Scientist: The target is riboflavin synthase from the Bacteroidota/Chlorobiota group.

Target sequence: MFTGIVEEIGRIARVDELDGGRRVRVECSFSDALRVDESVAVDGACLTVVVQDASGFEAVAVEETLRKTTLGDRASGDGVNLERALVLGSRLDGHLVQGHVDARGEIAEIVTLADSHEVVVRYPGAFAPYLIPKGSVTVDGISLTVAALDEPAGTFRLAIIPHTWEKTTAGRWRVGQAVNLEFDLVGKYVVRGQGHSAISAPI

Starting binder sequence: SDARRRGLLAIEEQAQRNIDQVHEILAGEPRIAELFEKKLREYLEQARDIVENGDPDWEEYLQKIRDWLASLVAMAELEAQ

Predicted starting complex, target first:
């Protein structure tokens, strides 16, 4: 369970191919505080720590995770949004986020304004029932508000404030870039109750 | 209109009941209960915004919000297990 508030931008230090997945090494400032078997969201994808030390941690992304997320596109040197899983004493800010990426989206447009950045994201049309105006969506592990919807175009618009732009990988997005999408957790429950495919219940 | 206002009032009453329920269900995990309460209040804010702005699809969106509020209580029950 996560909040969608990114703690820091980590760096992919190494990517090793495995039979049926990849092992990634991520450098970050909090790796000494991690425990083996703890969960960390990497660009919004929940991964399990298998090794940690003073400079970083390692996790394995299985083939399904690589196919469903942008983790399959990551290379050494890439920045990634990091958030540790909620534990006793965690911050209460942010939103309720599973860390289960539902789909990949695409950055369709970026407009820089004086006090913000407007970003248009294209999403797979099957997920339209999971969105409402002013609702929540998580993009690359960043919990954000839907400023506008265009359901015929299959897009939603974000208004990103300077703090988020500077402190997350959002400031590094480019038009055409793939991003990880997690739709509102509770909306997924409602859609399942209405006969649509459901996201697995939280574990 | 009166229908929109009545719909919003019903959501406000439901949201408060659901907040109380979530704190009872998750009494052993108050940090998580607060996160659920924050989500319930976010849905309430969305309902207020929809009614205030006169969104033409307001009835559909308010129905989604009522269903989502109820689903949060069910999710809190699963979390408590």
């Amino acid at each position: 369970m996560f909040t969608g508030i990114v703690e820091e931008i980590g760096r992919i230090a190494r990517v090793d191919e495995l039979d049926g997945g990849r092992r990634v090494r991520v450098e970050c400032s909090f790796s000494d505080a991690l425990r083996v078997d703890e969960s960390v969201a990497v660009d919004g994808a929940c991964l399990t720590v298998v090794v940690q030390d003073a400079s970083g941690f390692e996790a394995v992304a299985v083939e399904e995770t690589l196919r469903k997320t942008t983790l399959g596109d990551r290379a050494s040197g890439d920045g990634v949004n990091l958030e540790r899983a909620l534990v006793l004493g965690s911050r209460l800010d942010g939103h309720l986020v599973q860390g289960h990426v539902d789909a990949r989206g695409e950055i369709a447009e970026i407009v820089t304004l004086a006090d913000s950045h407007e970003v248009v994201v294209r999403y797979p049309g099957a997920f339209a029932p999971y969105l409402i105006p002013k609702g929540s969506v998580t993009v690359d592990g960043i919990s954000l508000t839907v400023a506008a919807l265009d359901e015929p175009a299959g897009t939603f618009r974000l208004a990103i404030i300077p703090h988020t732009w500077e402190k997350t990988t959002a400031g590094r997005w480019r038009v055409g870039q793939a991003v990880n999408l997690e739709f509102d957790l509770v909306g997924k429950y409602v859609v399942r109750g209405q006969g649509h495919s459901a996201i697995s219940a939280p574990i | 209109s009166d229908a929109r206002r009545r719909g919003l009032l019903a959501i406000e009453e439901q949201a408060q009941r659901n907040i109380d329920q979530v704190h009872e269900i998750l009494a052993g995990e108050p940090r998580i209960a607060e996160l659920f309460e924050k989500k319930l209040r976010e849905y309430l804010e969305q309902a207020r915004d929809i009614v205030e702005n006169g969104d033409p699809d307001w009835e559909e969106y308010l129905q989604k919000i009522r269903d989502w509020l109820a689903s949060l209580v069910a999710m809190a029950e699963l979390e408590a297990q």

All structures and outcomes here are computed predictions, not measurements.

The first mutant is Leu35→Ile/Tyr61→Ala, in the binder's second and third helices. Does it gain or lose affinity compared with the start?

Colleague: The start has no reliable placement on the target, so neither residue has assignable contacts. The mutant is predicted to lose affinity. Its placement is also uncertain, so contacts cannot explain the loss, and the start remains the current lead.

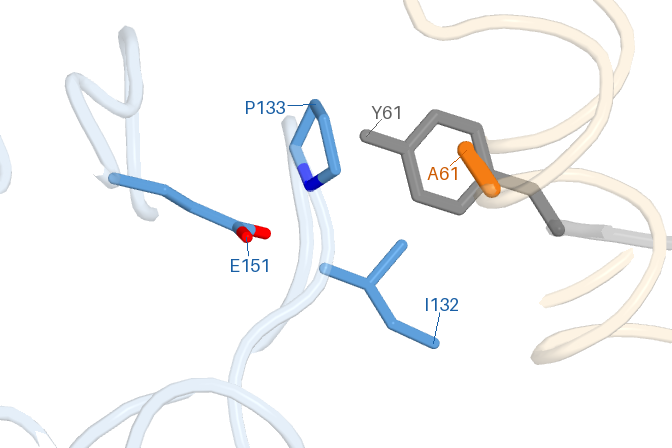
Binder mutation Tyr61→Ala, with the old side chain gray, the new one orange, and target Ile132, Pro133 and Glu151 blue. Dashes in these pictures mark polar contacts in a single prediction; a bond that most other predictions lack is treated as absent in the text.

Scientist: Would Lys38→Leu, in helix 2, make the binder better?

Colleague: Probably not; predicted binding looks unchanged. Trading a charge for a hydrophobic side chain leaves the binding mode unresolved, and Lys38 stays.

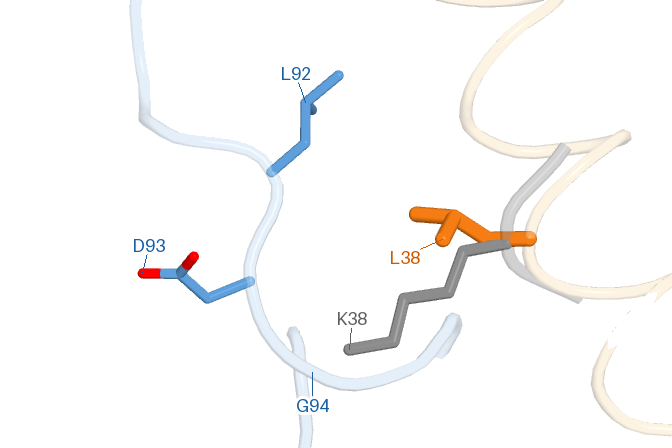
Lys38→Leu with target Leu92, Asp93 and Gly94.

Scientist: Is Leu72→Ile, in helix 3, predicted to bind more strongly?

Colleague: No, it appears comparable. Moving the side chain's branch point still gives no dependable docking, so the current lead is unchanged.

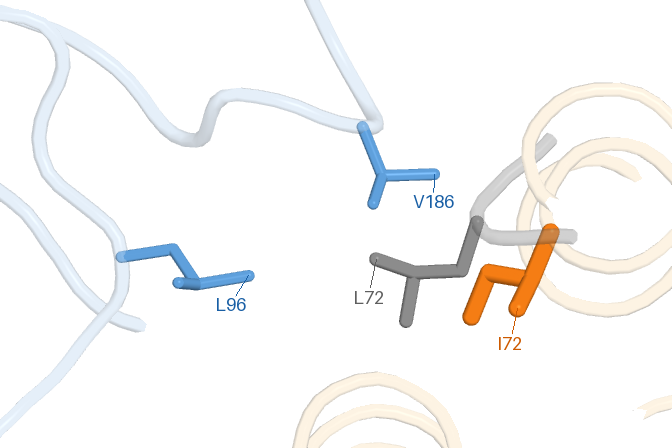
Leu72→Ile with target Leu96 and Val186.

Scientist: Explain whether Tyr61→Arg gains or loses affinity compared with the current lead.

Colleague: It loses predicted affinity and is dropped. The aromatic ring may be useful, but neither design docks clearly enough to show why.

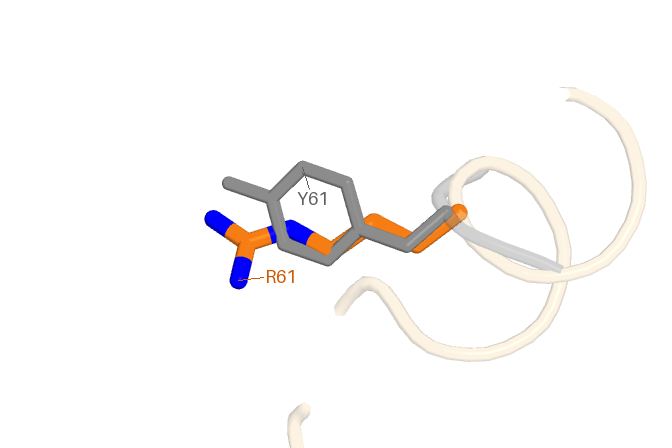
Tyr61→Arg, with the old binder laid onto the new pose and no target residue close enough to draw.

Scientist: Would Gln46→Ala, in helix 2, make the binder better?

Colleague: Probably, yes, and by a large predicted margin. The binder now takes a defined position, with Ala46 against target Lys134. Alanine favors helices, and its small size may let this one approach the target strand where glutamine would crowd it. This becomes the current lead.

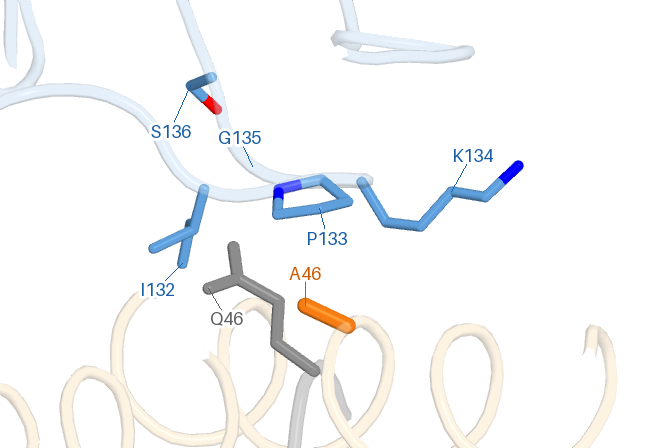
Gln46→Ala with target Pro133, Lys134 and Gly135.

Scientist: Binder Leu78, late in helix 3, rests against target Tyr189. Is Leu78→Lys predicted to bind more strongly?

Colleague: No, it appears comparable. Lysine only grazes that tyrosine, suggesting the leucine contact contributes little. The mutant is set aside.

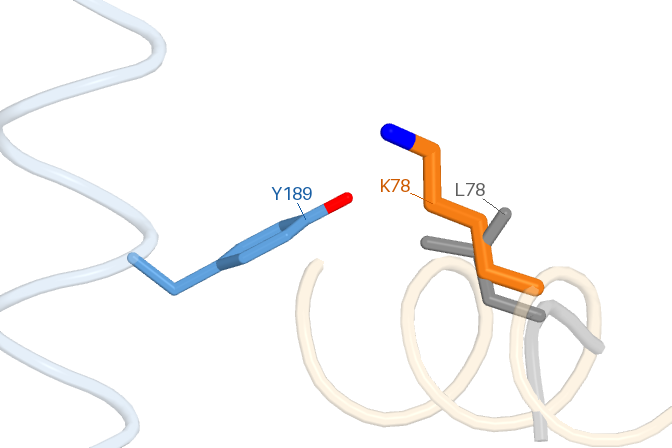
Leu78→Lys with target Tyr189.

Scientist: Next is Glu42→Ile/Asp55→Val. Glu42, in helix 2, hydrogen-bonds to the backbone and side chain of target Ser136, near the like charge of target Asp184. Asp55, in a loop, just brushes target Pro133. Does affinity rise or fall?

Colleague: Predicted affinity falls sharply, and the binder no longer has a clear placement. Isoleucine's side chain cannot form those hydrogen bonds, a plausible cause, but the two mutations are not separated. Neither is kept.

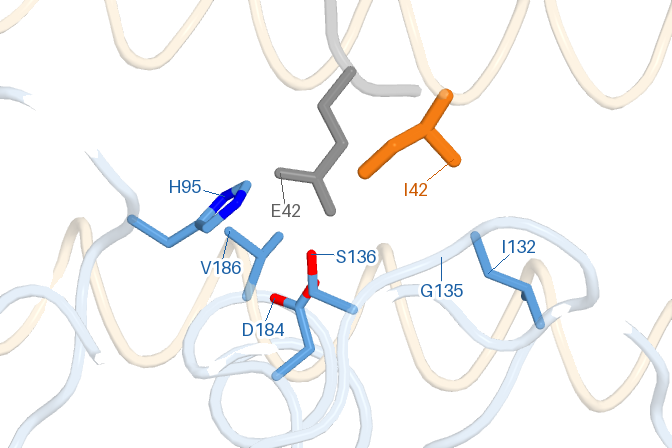
Glu42→Ile, laid onto the earlier design's pose, with target His95, Ser136 and Asp184.

Scientist: Binder Ile50, in helix 2, lies against target Pro133. Would Ile50→Tyr make the binder better?

Colleague: Probably not; it looks worse in the prediction. Tyrosine contacts target Ile132 and Pro133 and hydrogen-bonds to the proline's backbone. However, binder Tyr43 loses its packing with target Ile132 and Asp184, and binder Tyr61 leaves target Leu149. The larger ring seems to gain contacts at its neighbors' expense, so Ile50 stays.

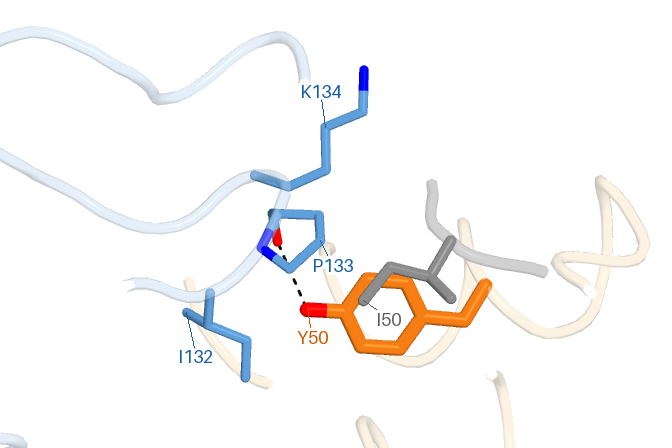
Ile50→Tyr with target Ile132, Pro133 and Lys134.

Scientist: Binder Ser71, in helix 3, touches target Tyr189. Is Ser71→Ala predicted to bind more strongly?

Colleague: Yes, it appears to. Alanine keeps that contact and binder Ala74 joins it, although binder Ile65 loses target Ile132. A methyl group probably suits the aromatic surface better than a hydroxyl does, and may steady the helix. The current lead now carries Ala46 and Ala71.

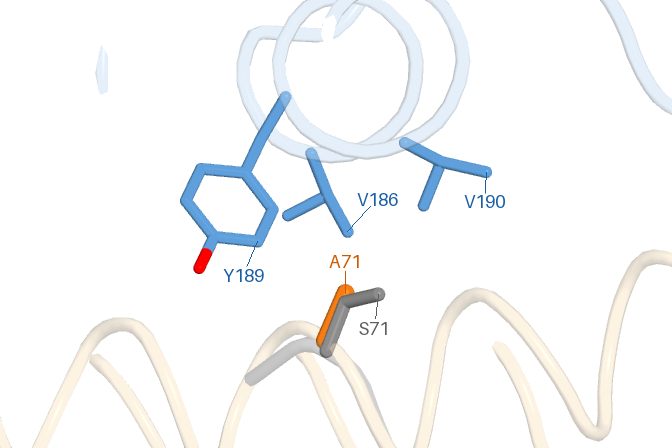
Ser71→Ala with target Val186, Tyr189 and Val190.

Scientist: Consider Arg31→Gln/Trp68→Glu. Arg31, in helix 2, hydrogen-bonds to the target backbone at Gly89 and Ser90. Trp68, in helix 3, nestles among target Tyr130, Ile132, Asp184, Val186, Gly187 and Val190. Does this mutant gain or lose affinity?

Colleague: It is predicted to lose a great deal. Gln31 keeps the bond to target Gly89 and touches target Leu92, but Glu68 contacts only target Val186. The binder shifts, gaining some contacts while its Tyr43, Ile50 and Ala71 each lose one. Putting a charge into a largely hydrophobic patch is probably costly, though neither mutation is tested alone. Both are dropped.

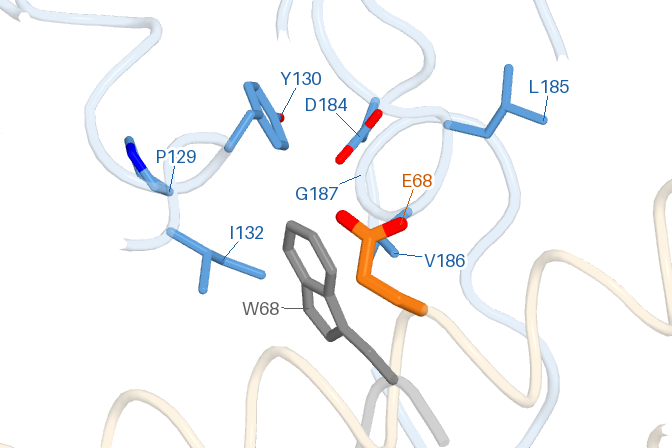
Trp68→Glu with target Tyr130, Ile132, Asp184 and Val186.

Scientist: In the current lead, Tyr61 lies against target Pro133 and Leu149 and hydrogen-bonds to target Glu151. Would Tyr61→Asn make the binder better?

Colleague: Probably not; modelled binding looks worse. Asparagine retains only the proline contact. It seems too short to span the surface that the ring and hydroxyl reach, so tyrosine stays.

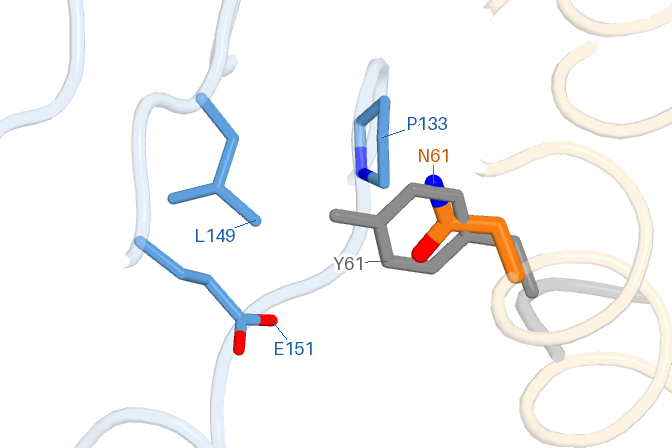
Tyr61→Asn with target Pro133, Leu149 and Glu151.

Scientist: Binder Lys38 hydrogen-bonds to the backbone of Gly94 in a target loop. Is Lys38→His predicted to bind more strongly?

Colleague: No, it appears comparable. Histidine bonds to the same backbone, so either polar side chain seems adequate. The current lead keeps lysine.

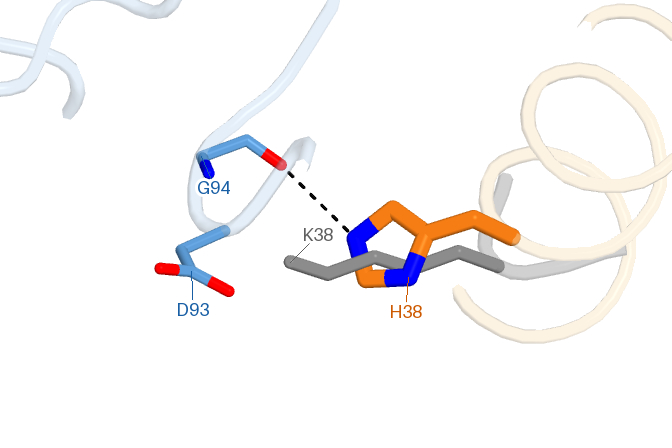
Lys38→His with target Asp93 and Gly94.

Scientist: Glu42→Tyr replaces the binder glutamate that bonds to target Ser136 near target Asp184. Explain whether it gains or loses affinity.

Colleague: It loses predicted affinity. On the target, the tyrosine contacts His95, Gly135 and Ser136, and hydrogen-bonds to Thr145 and the backbones of Lys134 and Gly135. Binder Lys39 and Ile65 also gain contacts, but binder Lys38 loses target Gly94 and binder Tyr43 loses target Ile132. The additions apparently do not repay those losses and the missing glutamate bonds, so Glu42 stays.

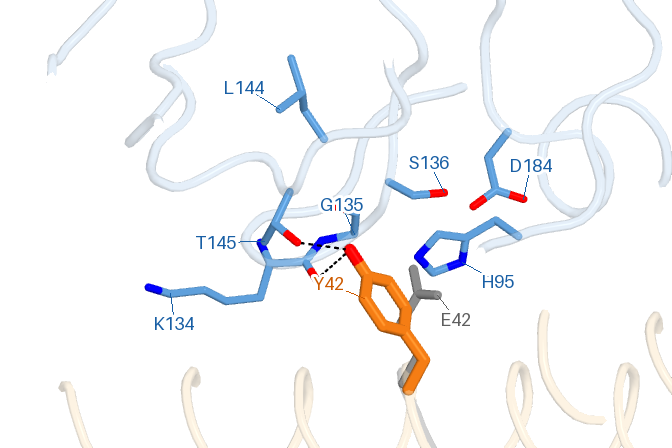
Glu42→Tyr with target His95, Lys134, Gly135, Ser136 and Thr145.

Scientist: Binder Met75, in helix 3, covers Leu185, Val186 and Tyr189 on a target helix. Would Met75→Arg make the binder better?

Colleague: Probably not; the prediction looks far worse. Arginine finds no lasting contact, and binder Tyr43 and Ala74 lose packing, though binder Ile65 gains some. This nonpolar patch probably accommodates flexible methionine much more readily than a charged group that needs water. Met75 stays.

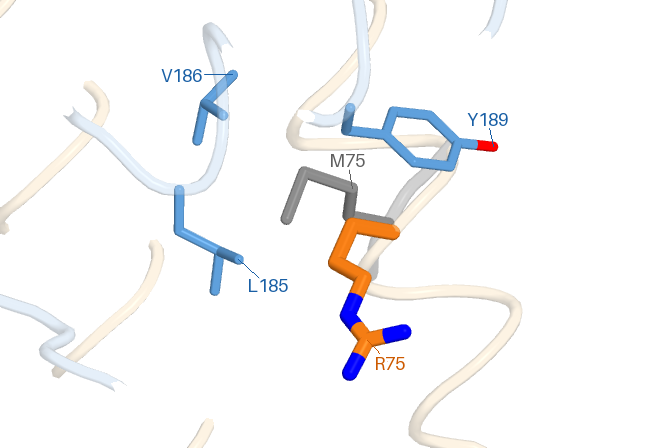
Met75→Arg with target Leu185, Val186 and Tyr189.

Scientist: Tyr61→Ala, now alone, replaces the side chain that meets target Pro133, Leu149 and Glu151. Is it predicted to bind more strongly?

Colleague: No, it is expected to bind more weakly. Alanine holds none of those contacts steadily, which again suggests that the tyrosine's reach matters. The current lead stands.

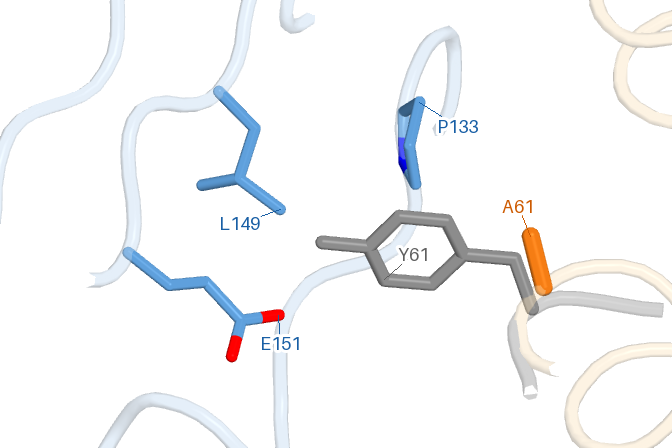
Tyr61→Ala with target Pro133, Leu149 and Glu151.

Scientist: Ile32→Ala/Tyr61→Ala pairs that mutation with one in helix 2, where Ile32 has no persistent target contact. Does the pair gain or lose affinity against the current lead?

Colleague: It loses computed affinity and is not kept. Ala32 makes no steady contact either, Ala61 touches target Pro133, and binder Lys64 gains a salt bridge to target Glu151. Since Tyr61→Ala is unfavorable alone, the missing tyrosine could account for the result.

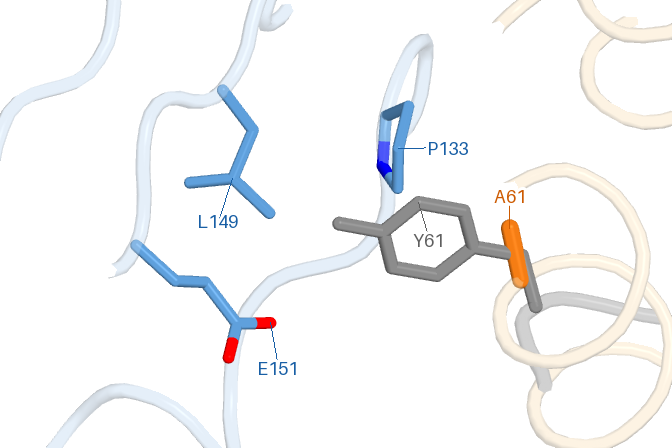
Tyr61→Ala in the double mutant, with target Pro133, Leu149 and Glu151.

Scientist: Lys64→Arg/Leu78→Lys changes two helix 3 residues. Lys64 hydrogen-bonds to the backbone of target Leu131 and touches target Ile132, while Leu78 meets target Tyr189. Would this make the binder better?

Colleague: Probably, yes; predicted binding improves. Arg64 keeps both of the lysine's interactions and adds a backbone hydrogen bond to target Ala128, packing with target Pro129 and a salt bridge to target Glu151. Binder Tyr61 and Ile65 gain packing, while binder Lys78 and Ala74 lose touch with target Tyr189. Leu78→Lys alone looks neutral in an earlier background, so the gain probably comes from arginine, whose broad charged head can engage several partners. Both mutations are kept.

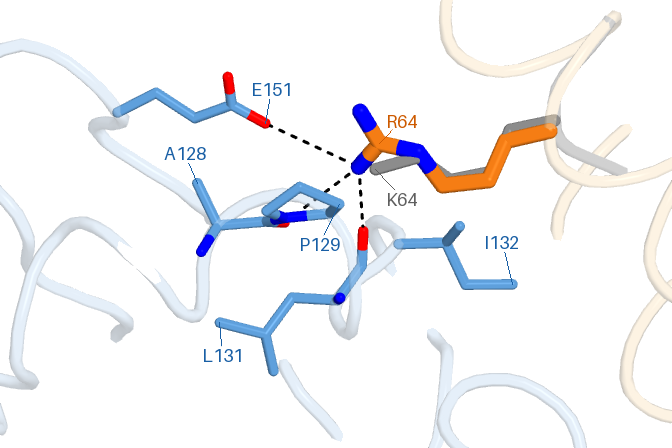
Lys64→Arg with target Ala128, Pro129, Leu131, Ile132 and Glu151.

Scientist: Which design is best overall?

Colleague: Gln46→Ala/Lys64→Arg/Ser71→Ala/Leu78→Lys, which has a confidently modelled interface and is predicted to bind far better than the start.

Final sequence: SDARRRGLLAIEEQAQRNIDQVHEILAGEPRIAELFEKKLREYLEAARDIVENGDPDWEEYLQRIRDWLAALVAMAEKEAQ

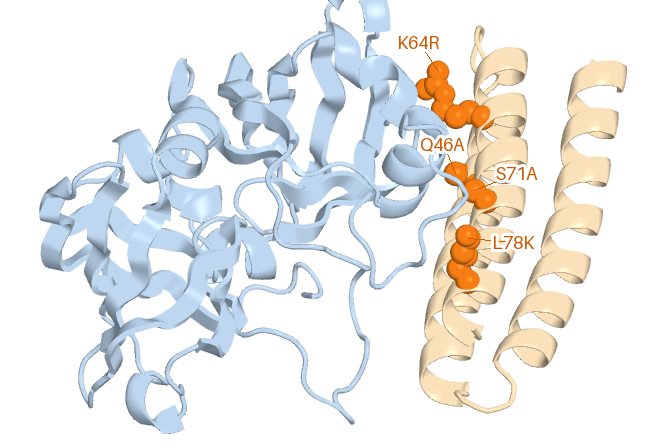
The final complex, with the target pale blue, the binder pale orange and side chains that differ from the start as orange spheres.

Scientist: What does this target want from a binder?

Colleague: The predictions favor nonpolar cover for the target helix bearing Val186 and Tyr189, supplied by binder Met75, Ala71 and probably Trp68. Along the target stretch from Ile132 to Ser136, they favor a small residue at binder position 46, isoleucine over tyrosine at 50, and a hydrogen-bonding glutamate at 42. Binder Tyr43 also packs there, though it is never varied. Around target Glu151, they favor tyrosine at binder position 61 and probably arginine at 64.

Binder positions 38 and 78 look tolerant of the substitutions tried. The changes to avoid are charge at 75 and probably 68, replacing the ring at 61, and extra bulk at 42, 46 or 50. A larger side chain can add contacts of its own and still weaken predicted binding.